# Single-residue changes in a minibinder against a DUF306 domain-containing protein

The starting design is an 89-residue minibinder that lays its first helix across the strands of its target, a DUF306 domain-containing protein from Methylocystaceae.

Target sequence: MIPRRAARARAFWLALAATLPAAEAAGCEAGDPSLVGHYYLSGVMETGSELLLRPDGRFDYMLAYGALDEIASGCWSRRGDMVTLAVSKFEASMDDPMKFDRLELAVTPRGGLSRRFEGGRTGVYSRPRGGR

Starting binder sequence: MSDRPVENLEIVYIIRQATRATLAELLRREGPDPGLDVDRVRIDVRQSADDPNRYNVLARFPASGVVYRLRWERDPGTNEVRVLDLRRL

The two are predicted to dock like this:
């Protein structure tokens, strides 16, 4: 009346499958849902820029100023009223004095993202209606 | 049915550079014009409502007020782009 020896060995192996180390190395921490969306820069003359903050914690970015075009991607995060873009890939159409490895943006009361540019000028990234 | 913003910003980057290069070649062949400085052109890229692989571009030269309209097609497999139409408005 004791024929149930085979079932005990398989349960032990579930712990080994959880040792996959790649989850943190492969991606970003999930982004704050309240800031997810497609933002457009305003308030800076002759400058166009777009910022996409994704739910999975990735961002995509572009900026155009004169003949300069640049794009970047990486991870974004929020701490308090500060959003940080941590760049993992950056490309530009020419030598780029605006290149950055990290960009900090201040969350505005209306849910926009304020950016300081050289020369003390400030622009704001805003989502079109719906924030989605 | 309106054209819409491009959600893939890498495609915007590619089309902007292709547009600038196309206009630079066109204007080089037509001779210098101080009102048509491709280093100052403002380029707006929209995705066509009719075809997700097509893009409508307005290129505005602020010094002269001249506007070109270009239409682009992207190969979704290679991300290569080709101009379908170019006209001065």

Along this helix, binder Leu9 rests against target Glu50, Asp60, Tyr61 and Met62, and binder Tyr13 covers target Asp69, Glu70 and Ile71. Binder Arg16 and Arg20 both form salt bridges with target Asp69. Arg20 also reaches the target loop containing Gly66 and Ala67, as does Asp39 from a loop of the binder.

All structures and effects described here are computed predictions that have not been verified by measurement. Each variant makes one change to the baseline, the best design at that point, and is compared with it.

## Leu9 to His

Binder Leu9 lies against target strand residues Glu50, Asp60, Tyr61 and Met62. The predicted consequence of changing it to His is weaker binding. The imidazole keeps these neighbours, adds target Leu51, and hydrogen bonds to Glu50 and the Tyr61 backbone. The new bonds probably fail to repay the cost of taking a polar ring out of water, and the baseline keeps Leu9.

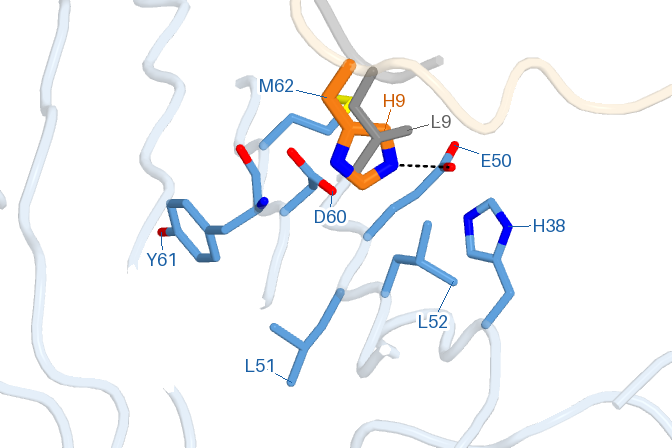
Binder Leu9 (gray) to His (orange), with target residues in blue, including Glu50, Leu51, Asp60, Tyr61 and Met62. The close-ups each come from a single predicted structure, whose polar contacts are dashed; the text goes by what most predictions agree on, which may be fewer bonds.

## Glu10 to Lys

Binder Glu10, on the first helix, only grazes target Ile71. Glu10 to Lys: essentially no change in predicted binding. The lysine settles against Ile71 but brings its positive charge near target Lys89, while binder Tyr13 gains a hydrogen bond to the backbone of target Ser93. The added contacts and the repulsion may offset each other, and the change is not carried forward.

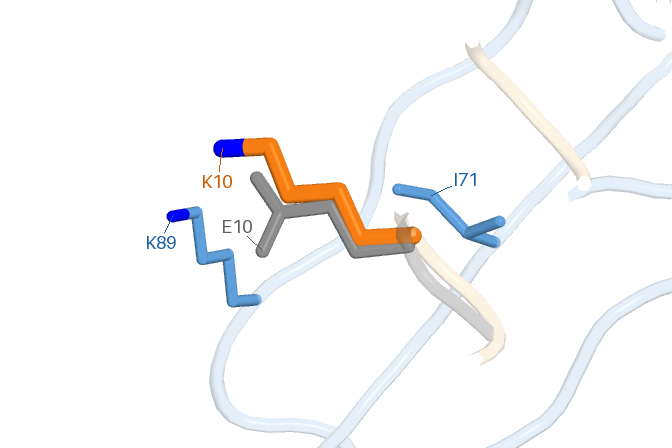
Binder Glu10 to Lys, beside target Ile71 and Lys89.

## Tyr13 to Phe

Binder Tyr13 lies over target Asp69, Glu70 and Ile71. Once Phe takes its place, the binder is predicted to hold the target about as before. The ring keeps these contacts and also meets target Glu91, which suggests that the hydroxyl contributes little in this setting. The baseline retains Tyr13.

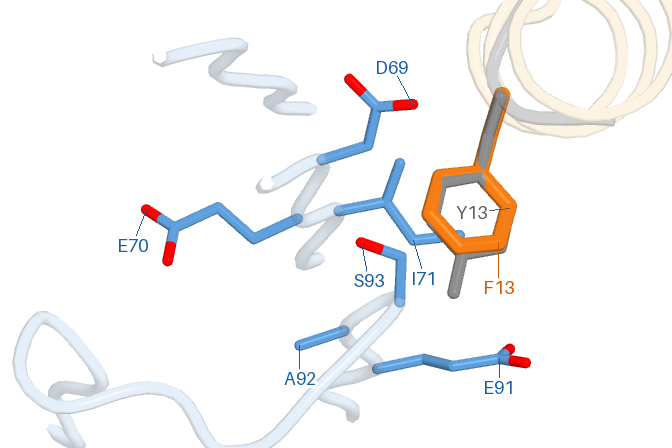
Binder Tyr13 to Phe, with target Asp69 through Ile71 and Glu91 through Ser93.

## Asp39 to Ala

Binder loop residue Asp39 leans on target Ala67, and their backbones share a hydrogen bond. The change to Ala has little consequence for predicted binding. The backbone bond survives, although the packing is lost, and binder Tyr13 gains a hydrogen bond to the target Ser93 backbone. The carboxylate appears dispensable, but with no improvement the baseline stands.

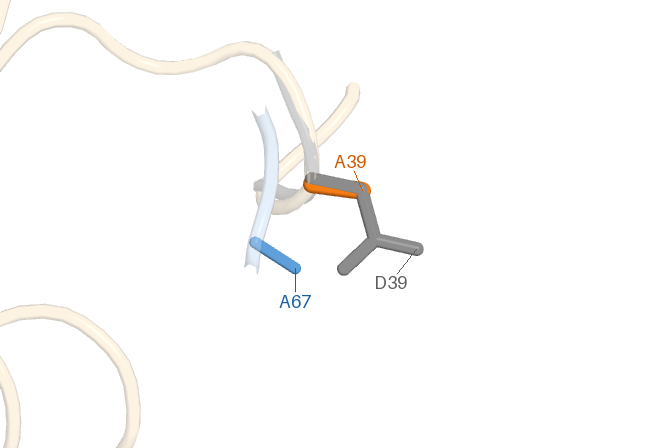
Binder Asp39 to Ala near target Ala67, with the earlier binder superimposed on the new pose.

## Asp39 to Ile

This variant puts a branched, nonpolar side chain where binder Asp39 meets target Ala67. Asp39 to Ile: about the same computed binding. The isoleucine contacts target Gly66 and gives up the backbone bond to Ala67. Binder Arg20 also leaves Ala67, while binder Tyr13 bonds to the target Ser93 backbone. This edge of the interface seems able to trade contacts at little cost, and Asp39 stays.

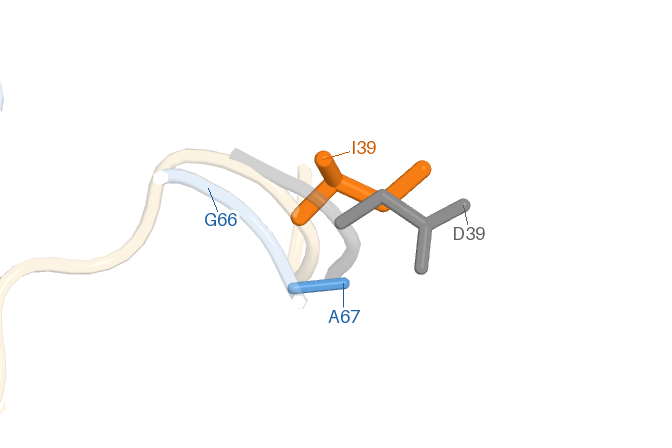
Binder Asp39 to Ile, beside target Gly66 and Ala67.

## Tyr13 to Met

The ring of binder Tyr13 spans target Asp69 through Ile71. With Met in its place, the binder is expected to hold the target more loosely, and the change is dropped. The methionine touches target Met62 and Asp69, and the binder shifts. Binder Arg40 now meets target Glu46, but binder Arg16 loses its salt bridge, Arg20 its contact with target Ala67, and Asp39 its backbone bond. A flexible chain probably positions the helix less well than a flat ring.

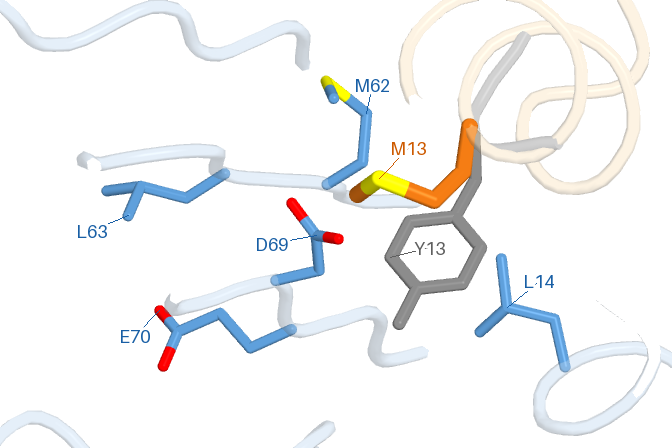
Binder Tyr13 to Met near target Met62, Leu63, Asp69 and Glu70, with the earlier binder superimposed on the new pose.

## Val12 to Pro

Binder Val12 sits within the first helix and just brushes target Met62. The predicted effect of changing it to Pro is a large loss of binding. The variant has no reliable placement on the target and is discarded. Proline lacks the amide hydrogen needed for helical hydrogen bonding, so it likely distorts the helix that presents the main contacts.

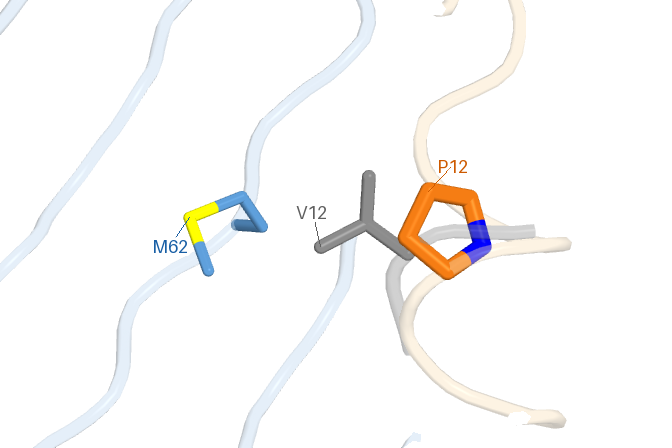
Binder Val12 to Pro, next to target Met62.

## Arg16 to Gly

Binder Arg16 lies against target Asp69 and pairs with its charge. Arg16 to Gly: a far worse predicted binder. No dependable bound arrangement emerges, and the baseline keeps Arg16. Glycine removes the salt bridge and also tends to destabilize helices; either could account for the loss, and this variant does not separate them.

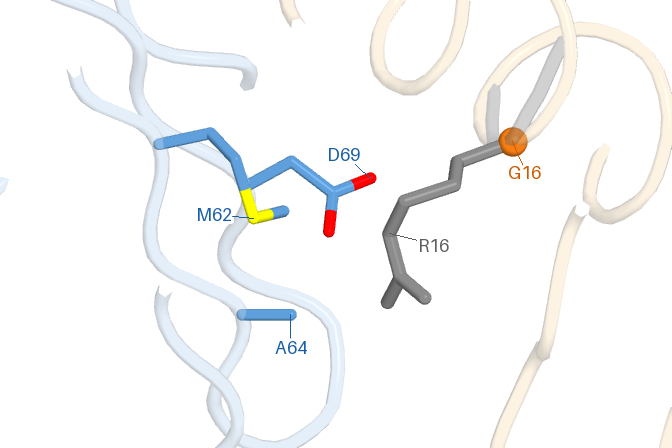
Binder Arg16 to Gly near target Met62, Ala64 and Asp69, with the variant superimposed on the baseline pose.

## Arg42 to Leu

Binder Arg42, on the first strand, makes only glancing contact with target Glu46. Once it becomes Leu, the modelled binding is looser. The leucine finds no lasting partner on the target, and the backbone bond between binder Asp39 and target Ala67 disappears. Arginine may help through longer-range attraction to Glu46 or by steadying the neighbouring binder loop, and it is retained.

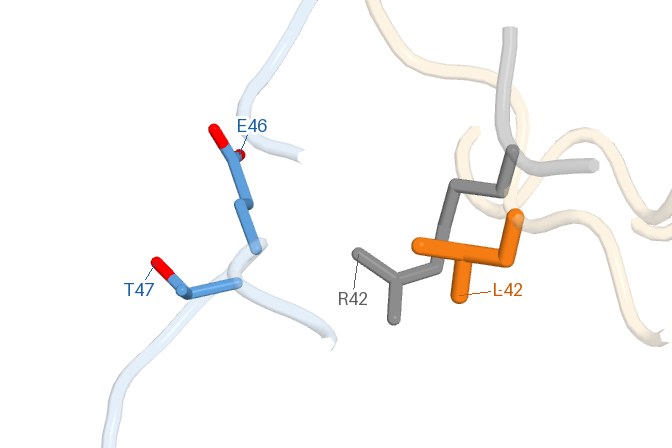
Binder Arg42 to Leu, with target Glu46 and Thr47.

## Glu7 to Asp

Binder Glu7, in the loop before the first helix, lightly touches target His38, Leu52 and Arg54. Shortening it to Asp leaves predicted binding about level. The new residue makes a backbone hydrogen bond with Arg54, while binder Arg20 loses contact with target Ala67. Either acidic side chain seems to suit this peripheral position, and the baseline is unchanged.

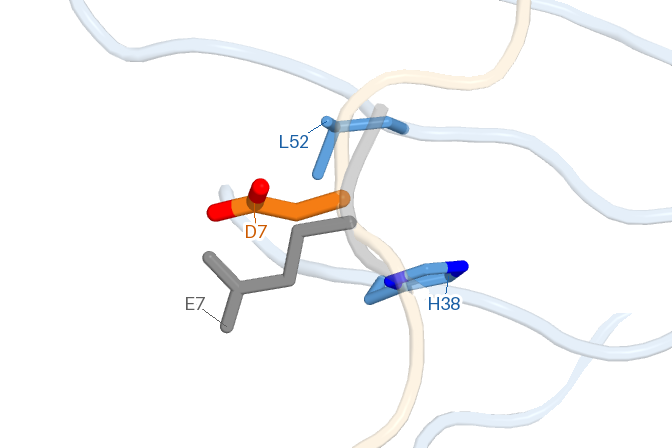
Binder Glu7 to Asp, beside target His38 and Leu52.

## Leu9 to Val

Binder Leu9 reaches the target patch formed by Glu50 and Asp60 through Met62. Leu9 to Val: much weaker predicted binding. The variant cannot be positioned on the target with confidence and is set aside. Valine is nonpolar too, but it is shorter and less favorable in a helix, so it may both underfill the site and weaken the helix.

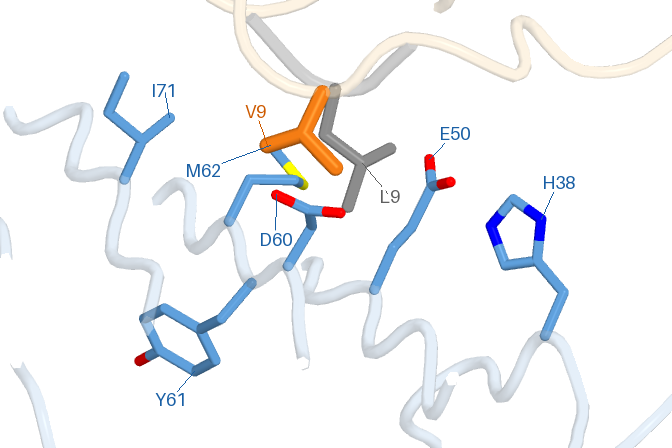
Binder Leu9 to Val, superimposed on the baseline pose, with target residues including Glu50, Asp60, Tyr61 and Met62.

## Leu9 to Glu

The target neighbours of binder Leu9 include the acidic Glu50 and Asp60. With Glu substituted for the leucine, the binder is predicted to bind far more loosely. No well-defined complex results, plausibly because a carboxylate here would have to shed water while approaching like charges. The baseline stays as it is.

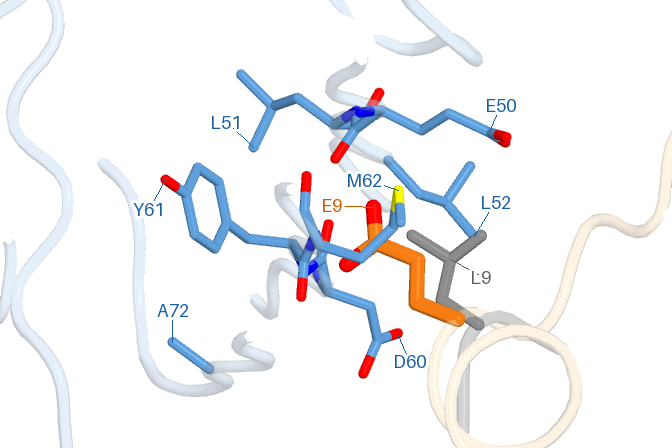
Binder Leu9 to Glu, superimposed on the baseline pose, with target residues including Glu50, Leu52, Asp60 and Met62.

## Tyr13 to Asn

Binder Tyr13 presents a broad ring to target Asp69, Glu70 and Ile71. The computed consequence of changing it to Asn is a steep fall in binding. The position of the binder becomes uncertain, and the change is not kept. A small polar amide probably cannot replace the surface that the ring supplies.

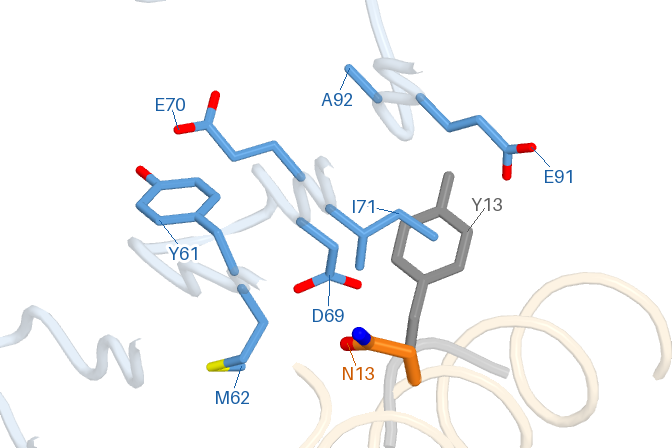
Binder Tyr13 to Asn, with target residues including Met62, Asp69, Glu70, Ile71 and Glu91.

## Arg20 to Tyr

Binder Arg20 forms a salt bridge with target Asp69, touches Ala67 and hydrogen bonds to the Gly66 backbone. Arg20 to Tyr: a worse predicted binder. The tyrosine rests on Asp69 and hydrogen bonds to it but makes neither loop contact, and binder Tyr13 loses touch with target Glu70. A neutral hydroxyl is likely a poorer partner for the carboxylate than a positive charge, and the variant is dropped.

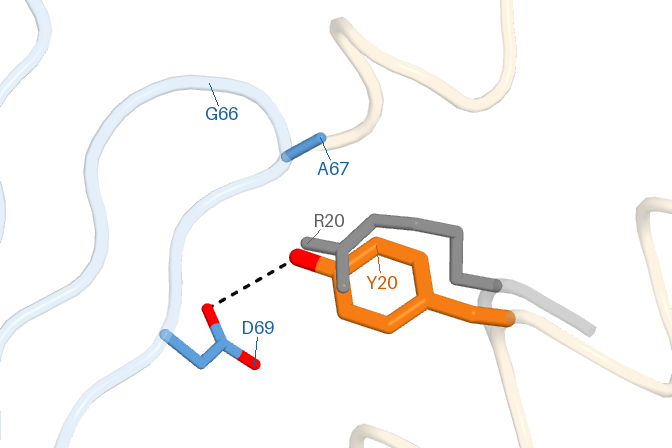
Binder Arg20 to Tyr, with target Gly66, Ala67 and Asp69.

## Arg20 to Gln

Binder Arg20 links the helix to target Gly66, Ala67 and Asp69. Once Gln replaces it, binding is expected to be far weaker. No trustworthy bound arrangement remains, and the baseline stands. Glutamine is uncharged and shorter than arginine; it may fare worse than tyrosine because it offers less reach and less surface.

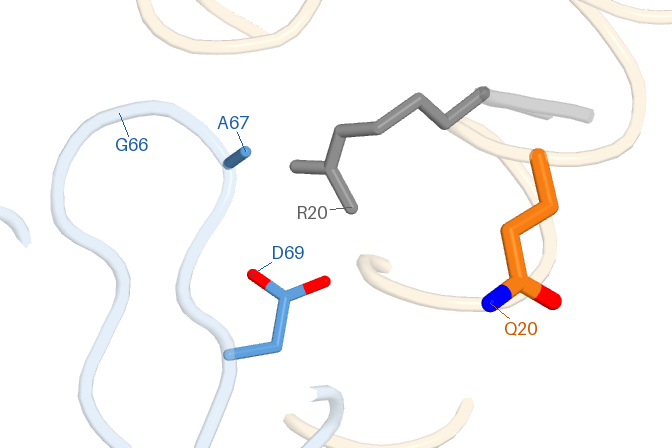
Binder Arg20 to Gln near target Gly66, Ala67 and Asp69, with the variant superimposed on the baseline pose.

## Val41 to Tyr

Binder Val41 lies in a loop and has no persistent contact with the target. The modelled effect of changing it to Tyr is poorer binding, so Val41 stays. The tyrosine merely skims target Gly66, and the contacts do not explain the loss. The larger ring may disturb the binder's own loop.

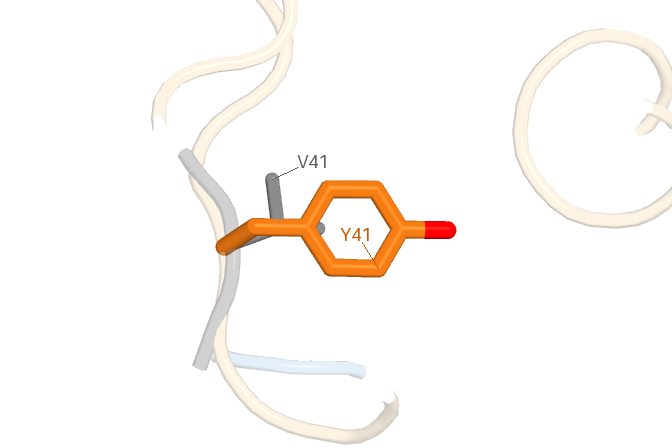
Binder Val41 to Tyr, with no target residue near enough to be drawn.

## Arg20 to Lys

The side chain of binder Arg20 engages both target Asp69 and the loop at Gly66 and Ala67. Arg20 to Lys: a better predicted binder, and the new baseline. The lysine keeps only the salt bridge with Asp69. Taken with the Tyr and Gln variants, this suggests that positive charge matters more here than the loop contacts. Why lysine surpasses arginine is not evident from the contacts.

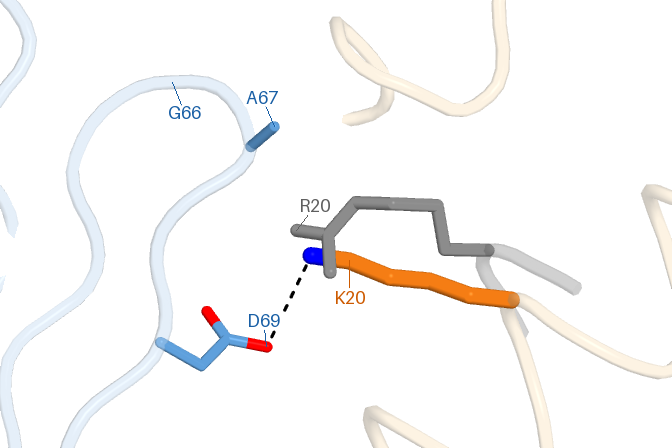
Binder Arg20 to Lys, with target Gly66, Ala67 and Asp69.

## Leu9 to Phe

In the baseline carrying Lys20, binder Leu9 still touches target Glu50, Asp60, Tyr61 and Met62. Once Phe is introduced there, the binder is predicted to hold the target more tightly, and this variant becomes the baseline. The ring keeps those contacts and extends to target His38 and Leu52. Binder Glu7 now also rests on Leu52, while binder Tyr13 meets target Ser93 and hydrogen bonds to the Ala92 backbone. A large nonpolar ring probably fills the site more completely than leucine, without the cost of burying histidine's polar atoms.

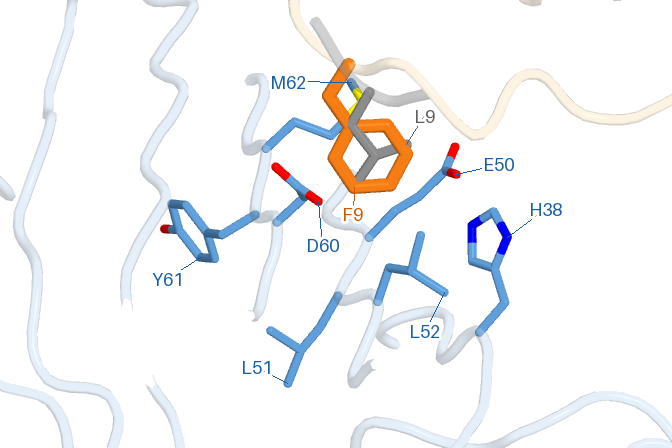
Binder Leu9 to Phe, with target residues including His38, Glu50, Leu52, Asp60, Tyr61 and Met62.

## Tyr13 to Leu

With Phe9 and Lys20 in place, binder Tyr13 contacts target Asp69, Ile71, Glu91 and Ser93 and hydrogen bonds to the Ala92 and Ser93 backbones. The predicted consequence of changing it to Leu is weaker binding, so Tyr13 is retained. The leucine keeps only Asp69 and Ile71, and binder Glu10 now sits near the like charge of target Glu91. As with methionine, a nonpolar side chain seems insufficient without the shape and reach of an aromatic ring.

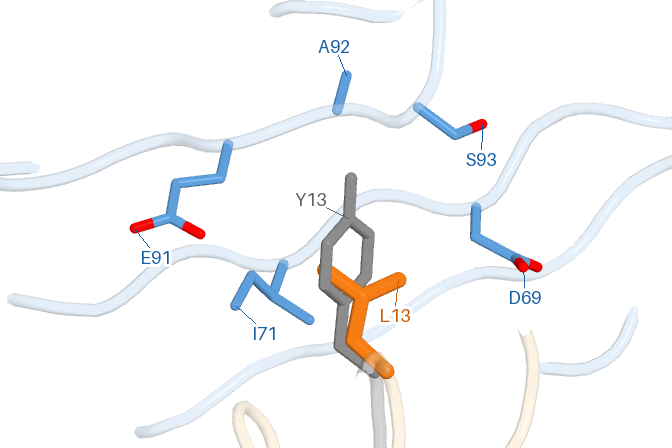
Binder Tyr13 to Leu, with target Asp69, Ile71, Glu91, Ala92 and Ser93.

## The design with Arg20 to Lys and Leu9 to Phe

The best design carries Arg20 to Lys and Leu9 to Phe. It is predicted to bind far better than the starting design, and its interface is modelled with confidence.

Final binder sequence: MSDRPVENFEIVYIIRQATKATLAELLRREGPDPGLDVDRVRIDVRQSADDPNRYNVLARFPASGVVYRLRWERDPGTNEVRVLDLRRL

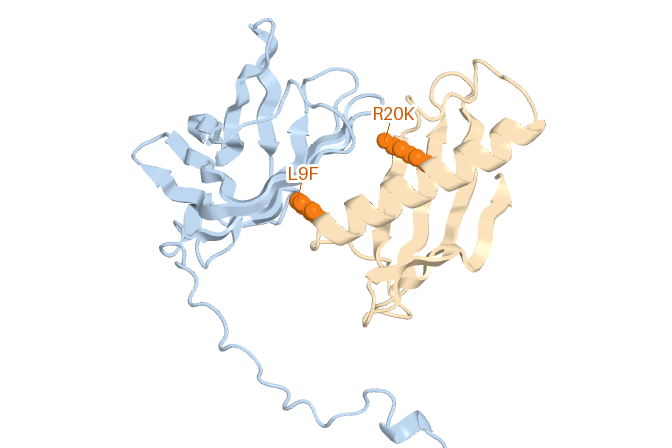
The whole final complex, with the target in pale blue, the binder in pale orange, and the changed side chains, Phe9 and Lys20, as orange spheres.

The predictions favor an interface carried by one face of the binder helix, at positions 9, 13, 16 and 20. Position 9 does best with a large nonpolar ring that covers the target strands from His38 and Leu52 to Met62. Position 13 calls for an aromatic side chain over target Asp69 and Ile71; Phe matches Tyr in the starting design, while Tyr bonds to the target Ala92 and Ser93 backbones in the final one. Positions 16 and 20 supply positive charges to target Asp69, with Lys preferred at 20 and Arg at 16 compared only with Gly.

Around this core, binder Val12 contacts target Met62, binder Gln17 hydrogen bonds to target Asp69, and binder Glu10 and Arg40 form salt bridges with target Lys89 and Glu46, respectively. Binder positions 7, 10 and 39 tolerate the changes tried. The predictions disfavor small, polar or acidic residues at position 9, nonaromatic residues at 13, neutral residues at 20, and helix breakers at 12 and 16. They also favor keeping binder Val41 and Arg42, where the changes tried reduce computed binding despite little direct contact with the target.